# Reshaping a nanobody against a bacterial putative monooxygenase

The target is a putative monooxygenase from bacteria: MPLTIIADIRAEAGREDLVHAELAKLVAPTRAEAGCLQYDLHRAHEDGRHFFFYETWEDRDLWQAHMAAPHIASYLAATEGAVASFTVTEMERVA

The binder starts as this nanobody: EVQLVESGGRLVRTGGSLRLSCAASGYTSDFTPDGWFRQAPGKEREVVAAILDMIGMTWYADSVKGRFTISRDNAKNTVYLQMNSLKPEDTAVYYCARSASERTWSFDRDFFDYWGQGTQVTVSS

Predicted structure:
């Protein structure tokens, strides 16, 4: 069964454009990774500091390799101090 | 059952350095965040630093950035907090913490389920 990932990212006040730009840079390299089935970035209408990834991966090992990828490391360095919260939930699609 | 034991807290002078250790026992995973928290007398427990070692992700409170470094030794299942340039306002009981779940995690206090008993750090003038 594919793995579903929900990543909820909230930028520090005044840092939302930086966080948006750096999150957007993840999309193309991540979609090219082995096992990435879906990787969609969303921004909340009611809170421009709130971003959401909906991801689907072939399995957990491939998703864990993604989290250690160079483009993730670059994102973390570029957004140091700019992300107020980051929550990740692993899920299984049930319908 | 996961048990966490902090050590290394002691009296140090302003400007000094100290390294805290947190040894974990029981089943643990390296895809689970580790955190250091502190509580000064009369104050709420606050996050100081957190790490998800598998991806090299670290987080630091503004008050300690550039002075404190969190790290993990996976072979020893031990998390460290290197504290440099200590100030009297760093005086507190320091607690290490771990999340119970690798399926949902965050660096928020509410996502940490296991806590040690604490180790006292006192920074004198």
């Amino acid at each position: 069964m594919p793995l579903t990932i929900i990543a909820d990212i909230r930028a520090e006040a005044g840092r939302e454009d930086l966080v948006h730009a750096e999150l957007a840079k993840l999309v193309a390299p991540t979609r090219a990774e082995a096992g990435c089935l879906q990787y969609d970035l969303h921004r909340a209408h009611e809170d421009g500091r709130h971003f959401f990834f909906y991801e689907t991966w072939e399995d957990r090992d491939l998703w864990q390799a993604h989290m250690a990828a160079p483009h993730i490391a670059s994102y973390l360095a570029a957004t140091e101090g700019a992300v107020a919260s980051f929550t990740v939930t692993e899920m299984e699609r049930v319908a | 059952e996961v048990q966490l034991v902090e050590s290394g807290g002691r009296l140090v002078r302003t400007g000094g350095s100290l390294r805290l250790s947190c040894a974990a026992s029981g089943y643990t995973s390296d895809f689970t965040p580790d955190g250091w928290f502190r509580q000064a007398p009369g104050k709420e427990r606050e996050v100081v630093a957190a790490i998800l070692d598998m991806i090299g992700m670290t987080w630091y409170a503004d008050s300690v950035k550039g002075r404190f470094t969190i790290s993990r030794d996976n072979a020893k299942n031990t998390v460290y907090l290197q504290m440099n340039s200590l100030k009297p306002e760093d005086t507190a009981v320091y607690y290490c913490a771990r999340s119970a779940s690798e399926r949902t995690w965050s660096f928020d206090r509410d996502f940490f389920d296991y806590w040690g008993q604490g180790t006292q750090v006192t920074v004198s003038s």

The site pairs a target strand, Ala84 to Glu90, with helices carrying Arg60, Trp63, Gln64, Met67 and Leu76. The nanobody's CDR3 loop runs along the strand, joined by backbone hydrogen bonds, while CDR1 and CDR2 rest mainly against the helices. Numbering is sequential along each chain and follows no antibody scheme.

Each step changes the nanobody and is compared with the baseline, the best design so far. Every structure and outcome here is a computer prediction, with no laboratory measurement behind it.

1. What happens with leucine in place of Phe31, tyrosine in place of Glu102, lysine in place of Arg103 and isoleucine in place of Phe107? In CDR1, Phe31 lies against target Trp63, Gln64 and Met67. In CDR3, Arg103 forms a salt bridge with target Glu90, while the other two only graze the site. Prediction: the effect is negative. The variant finds no reliable placement, and no single change can be blamed.

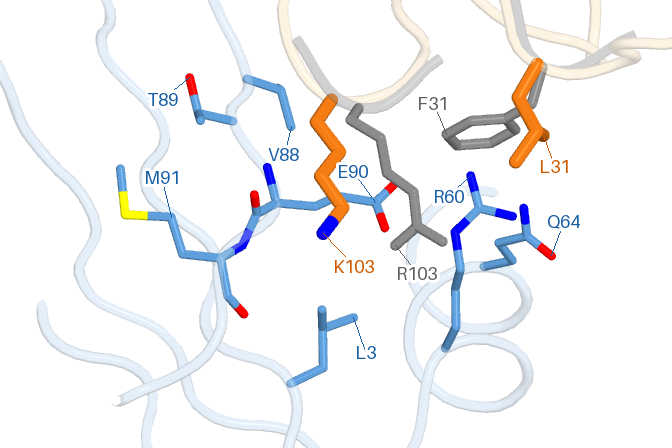
Lysine at 103 and leucine at 31, overlaid on the baseline pose near target Arg60, Gln64 and Glu90, with old side chains gray, new ones orange and target residues blue. In every panel, a dashed line is a polar contact in that particular model; the description keeps to bonds found in a majority of the models.

2. How about alanine in place of both Pro33 and Met54, leucine in place of Trp105 and glutamate in place of Asp108? Met54 in CDR2 touches target Gln64, and Trp105 in CDR3 covers target Met67, Phe86 and Val88. The others make no lasting contact. Prediction: a weaker binder is expected. Its position is uncertain, but smaller side chains at 54 and 105 may leave gaps.

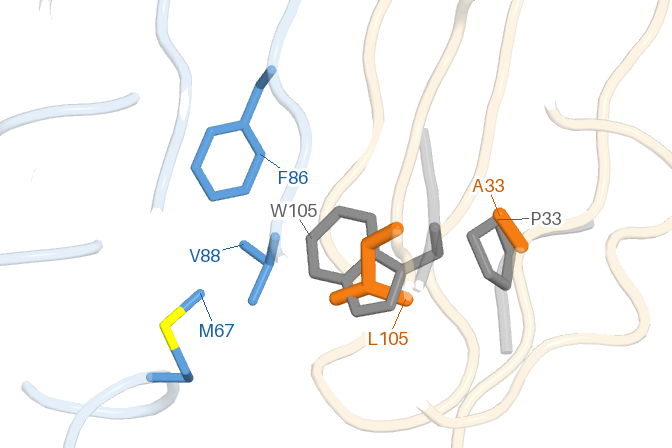
Leucine at 105 and alanine at 33, with target Met67, Phe86 and Val88.

3. What does methionine in place of Ser106 do? This CDR3 serine hydrogen-bonds to target Thr87 and the backbone of target Phe86. Prediction: the effect is negative. No clear binding arrangement emerges, probably because methionine has no hydroxyl and needs more room beside the strand.

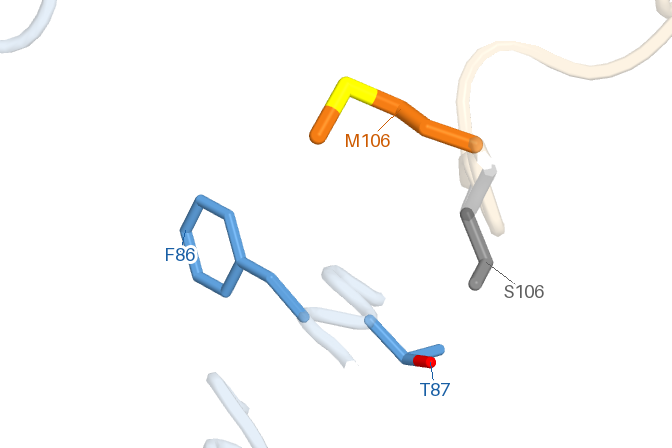
Methionine at 106, overlaid on the baseline pose beside target Phe86 and Thr87.

4. What follows from tryptophan in place of Phe31? The phenyl ring meets target Trp63, Gln64 and Met67. Prediction: the effect is positive, and this becomes the baseline. Trp31 rests on target Gln64 and Met67 and gives up Trp63. Its broader ring may cover that patch better, though the contacts alone do not explain the gain.

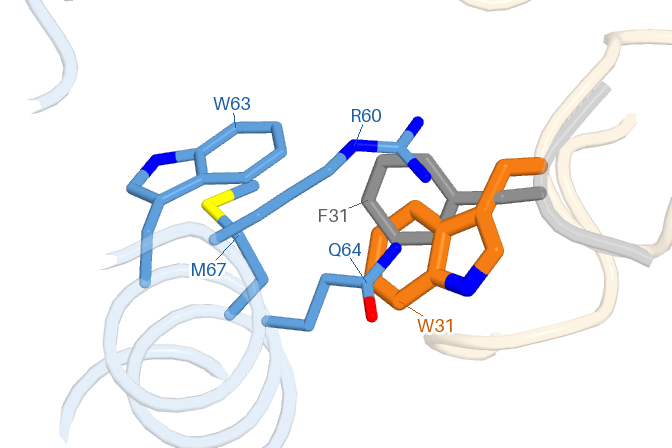
Tryptophan at 31, with target Arg60, Trp63, Gln64 and Met67.

5. What if we put leucine in place of both Ile55 and Phe111, lysine in place of Arg103 and valine in place of Trp105? Ile55 in CDR2 touches target Met67, and Phe111 in CDR3 touches target Thr87. Arg103 and Trp105 lie along the strand. Prediction: a much weaker binder is expected. It has no settled position. Shrinking tryptophan to valine is a plausible cause, but is not tested alone.

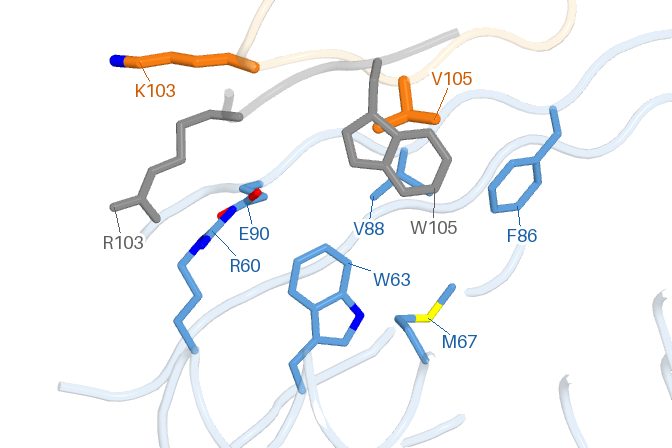
Lysine at 103 and valine at 105, with target Arg60, Met67, Val88 and Glu90.

6. How does tyrosine in place of Trp31 fare? The tryptophan lies on target Gln64 and Met67. Prediction: the effect is strongly negative. The nanobody cannot be placed with confidence. An aromatic ring alone seems insufficient, and tyrosine may offer too little surface or put its hydroxyl somewhere awkward.

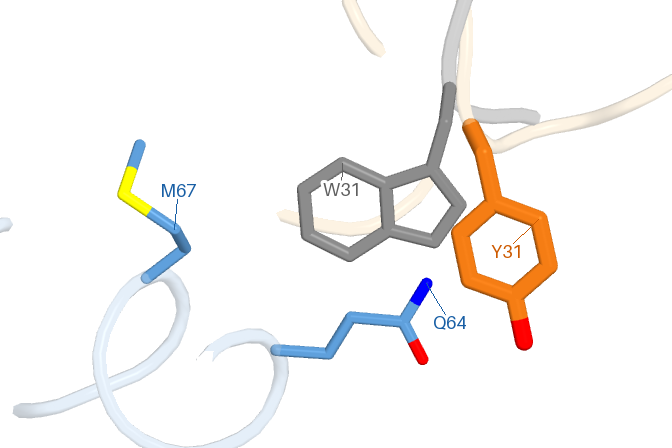
Tyrosine at 31, with target Gln64 and Met67.

7. What about threonine in place of Trp31? A short, branched side chain replaces the ring against target Gln64 and Met67. Prediction: this is expected to be a much weaker binder. No dependable pose results, and threonine probably cannot span the helix surface that tryptophan covers.

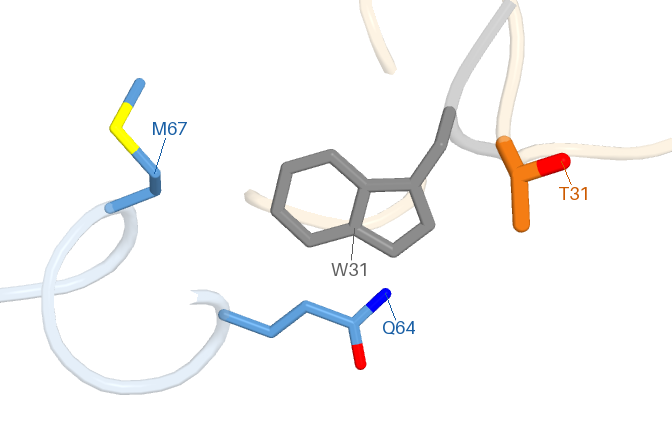
Threonine at 31, with target Gln64 and Met67.

8. What comes of tryptophan in place of Arg103? Arginine holds target Glu90 through a salt bridge and a backbone hydrogen bond, but sits near the like charge of target Arg60. Prediction: the effect is strongly negative. The new contacts are unresolved. Any relief from repulsion may be outweighed by a bulky ring that partners the glutamate poorly.

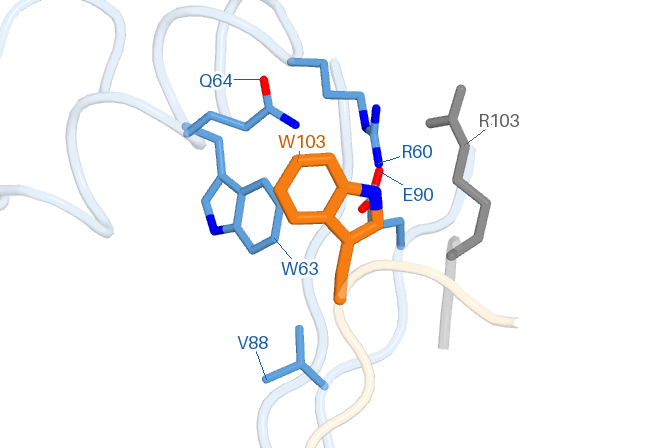
Tryptophan at 103, overlaid on the baseline pose near target Arg60, Trp63 and Glu90.

9. What happens with valine in place of Trp59, tryptophan in place of Arg103, tyrosine in place of Thr104 and leucine in place of Trp105? Trp59 in CDR2 brushes target Val83 and Ala84. The CDR3 trio meets target Glu90, Thr89 and Val88, respectively. Prediction: a much weaker binder is expected. Its placement is unclear. Tryptophan at 103 is damaging alone, so the other changes are hard to judge.

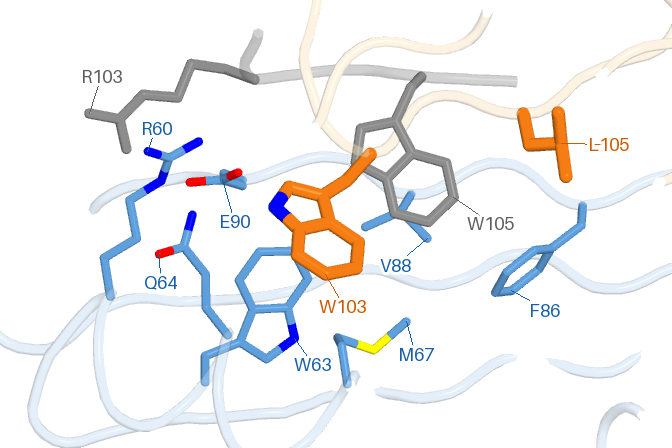
Tryptophan at 103 and leucine at 105, overlaid on the baseline pose near target Met67, Val88 and Glu90.

10. How does tyrosine in place of Arg103 compare with the baseline? The arginine lies against target Arg60 and pairs with target Glu90. Prediction: the effect is negative. The variant has no convincing pose. Tyrosine can donate a hydrogen bond, but its rigid ring may hold the hydroxyl in the wrong place for the glutamate.

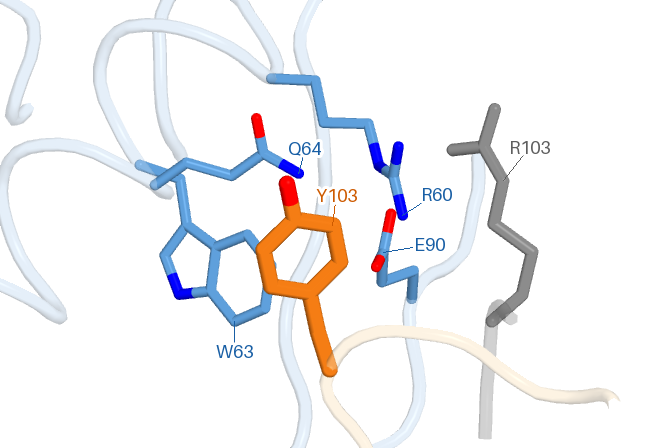
Tyrosine at 103, overlaid on the baseline pose near target Arg60, Gln64 and Glu90.

11. What results from valine in place of Ile55, leucine in place of Thr104, threonine in place of Ser106 and tyrosine in place of Phe111? Ile55 contacts target Met67, Thr104 contacts target Thr89, and the other two meet target Thr87. Prediction: a weaker binder is expected. Without a trustworthy pose, the cause stays open. Threonine keeps a hydroxyl at 106, but its extra methyl could crowd the strand.

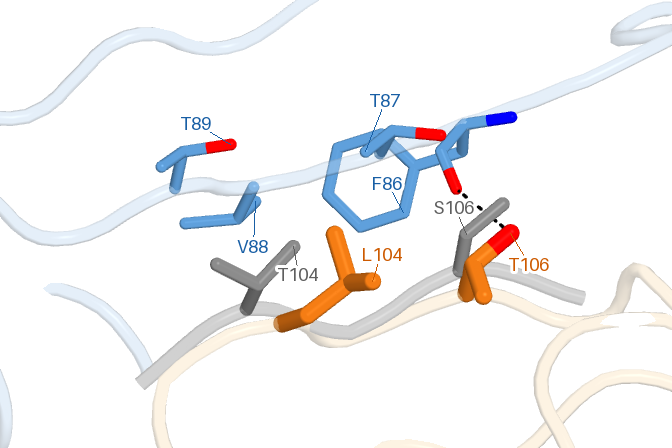
Threonine at 106 and leucine at 104, with target Phe86 through Thr89.

12. What if we combine arginine in place of Glu102, leucine in place of Trp105, isoleucine in place of Ser106 and tyrosine in place of Phe111? In this baseline, Glu102 has a backbone hydrogen bond to target Arg60, and the others line target Phe86 to Val88. Prediction: the effect is strongly negative. The interface is poorly defined. Possible causes include repulsion from target Arg60, the lost ring at 105 and the lost hydroxyl at 106.

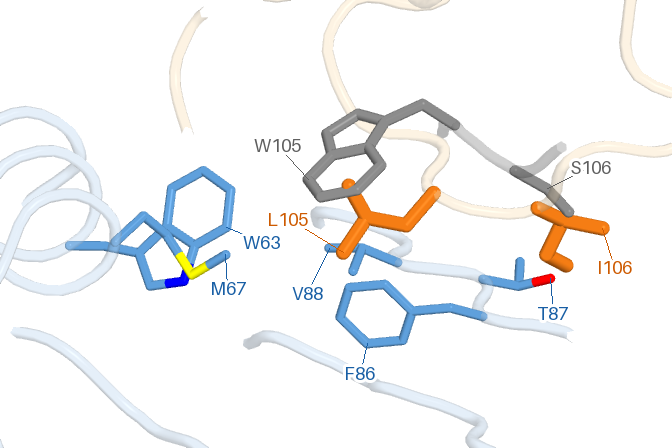
Leucine at 105 and isoleucine at 106, overlaid on the baseline pose near target Met67, Phe86 and Thr87.

13. How about leucine in place of Met57, histidine in place of Thr104, glutamine in place of Trp105 and threonine in place of Phe107? Met57 in CDR2 sits against target Leu76 and Phe86. Trp105 also contacts that phenylalanine, Phe107 skims it, and Thr104 meets target Thr89. Prediction: the effect is negative. No firm placement appears, perhaps because polar side chains at 105 and 107 suit this greasy patch poorly.

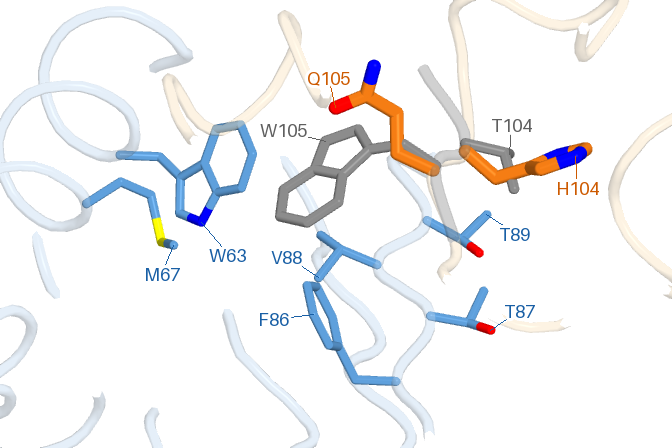
Glutamine at 105 and histidine at 104, with target Met67, Phe86, Val88 and Thr89.

14. What follows from arginine in place of Ile55, proline in place of Trp59, tyrosine in place of Trp105 and alanine in place of Ser106? Ile55 and Trp105 share target Met67, Trp59 grazes target Val83 and Ala84, and Ser106 bonds to the strand. Prediction: this is expected to be a much weaker binder. Its contacts cannot be established. Added charge, a constraining proline, a different ring or a missing serine hydroxyl could each matter.

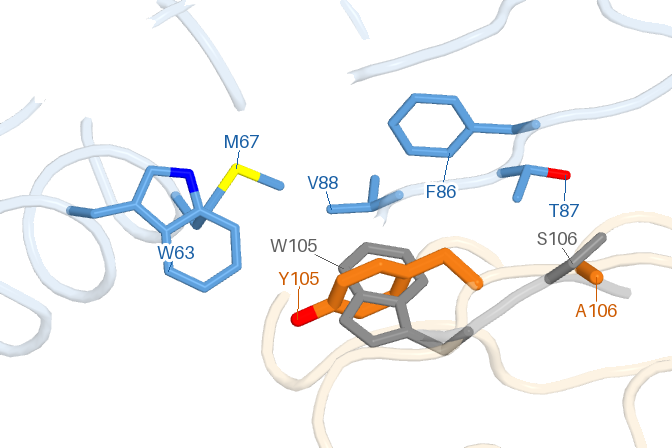
Tyrosine at 105 and alanine at 106, overlaid on the baseline pose near target Met67, Thr87 and Val88.

15. What does tyrosine in place of Trp105 do alone? The tryptophan covers target Met67, Phe86 and Val88, and their backbones hydrogen-bond at Val88. Prediction: the effect is strongly positive, giving a new baseline. Tyr105 keeps the backbone bond, rests against target Trp63, Val88 and Glu90, and hydrogen-bonds to target Arg60 and Glu90. The binder's Phe107 also settles onto target Phe86. A ring tipped with a hydroxyl probably suits this border between nonpolar and charged surface. The loss in step 14 therefore seems to depend on the accompanying changes.

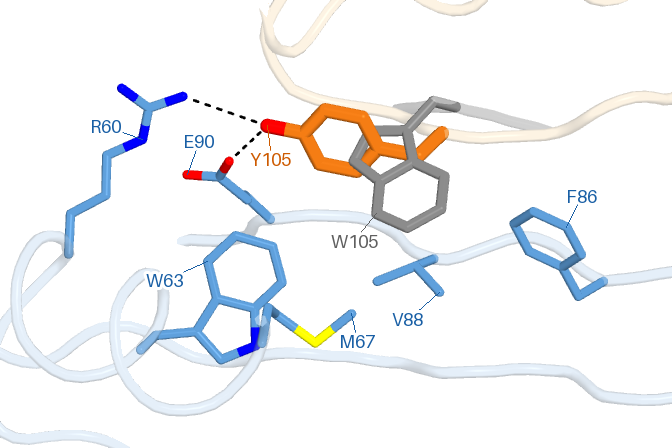
Tyrosine at 105, with target Arg60, Trp63, Val88 and Glu90.

16. How does valine in place of Thr104 fare? The threonine now only skims target Thr87, Val88 and Thr89. Prediction: the effect is about neutral, and the baseline stays. Valine has a similar shape and makes the same faint contacts, suggesting that the hydroxyl contributes little here.

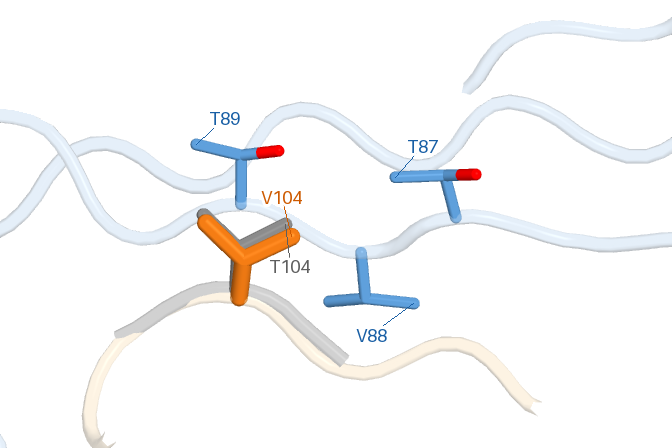
Valine at 104, with target Thr87, Val88 and Thr89.

17. What happens with histidine in place of Arg103, valine in place of Thr104, glutamate in place of Asp108 and tyrosine in place of Phe111? Arg103 pairs with target Glu90 near target Arg60, Thr104 and Asp108 brush the strand, and Phe111 leans on target Thr87. Prediction: a stronger binder is expected, and all four changes are kept. His103 retains the backbone bond to target Glu90 and trades the salt bridge for a hydrogen bond, likely easing repulsion from target Arg60. The longer Glu108 reaches target Ser85, while Val104 and Tyr111 keep their predecessors' contacts. No one change can be credited, though valine alone is neutral.

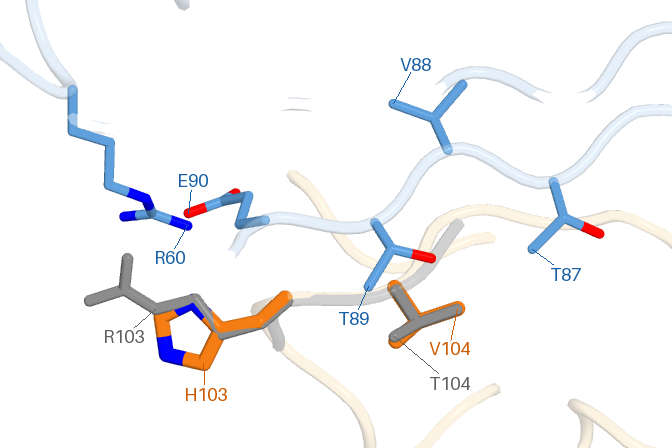
Histidine at 103 and valine at 104, with target Arg60, Thr89 and Glu90.

The best design carries the changes from steps 4, 15 and 17. It has a confidently modelled interface and is expected to be a much stronger binder than the start: EVQLVESGGRLVRTGGSLRLSCAASGYTSDWTPDGWFRQAPGKEREVVAAILDMIGMTWYADSVKGRFTISRDNAKNTVYLQMNSLKPEDTAVYYCARSASEHVYSFERDYFDYWGQGTQVTVSS

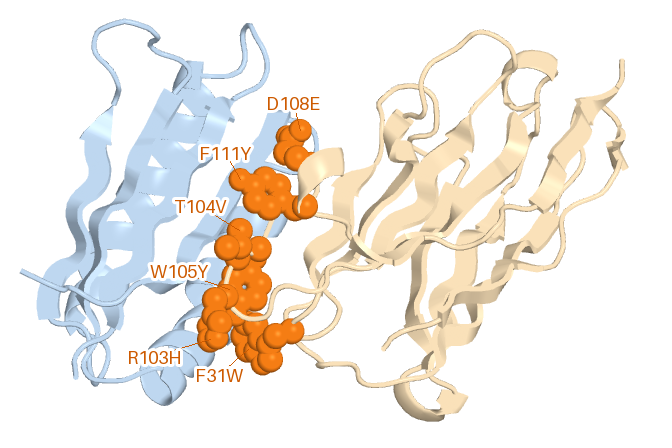
The whole final complex, target pale blue and binder pale orange, with side chains that differ from the start as orange spheres.

The predictions favor a CDR3 that follows the target strand, with backbone bonds from binder positions 103 and 105 to target Glu90 and Val88. Tyrosine is preferred at 105, where it combines packing with hydrogen bonds to target Arg60 and Glu90. Position 103 suits a partner for that glutamate, either arginine or, in the best design, histidine. At 106, small, polar serine is favored, as every variant replacing it fares worse, though only methionine is tested alone.

On the helical side, the predictions favor a broad tryptophan ring at 31 over target Gln64 and Met67. The best design also keeps nonpolar Ile55, Met57 and Phe107 against the target's Met67, Leu76 and Phe86 patch. Binder Glu102, Glu108 and Tyr111 add contacts whose separate value is untested.

The clearest things to avoid are tyrosine or threonine at 31, tryptophan or tyrosine at 103, and methionine at 106. Nonaromatic residues at 105 appear only in losing combinations. That is weaker evidence, since a poor combination can hide a useful change, as it does with tyrosine at that same position.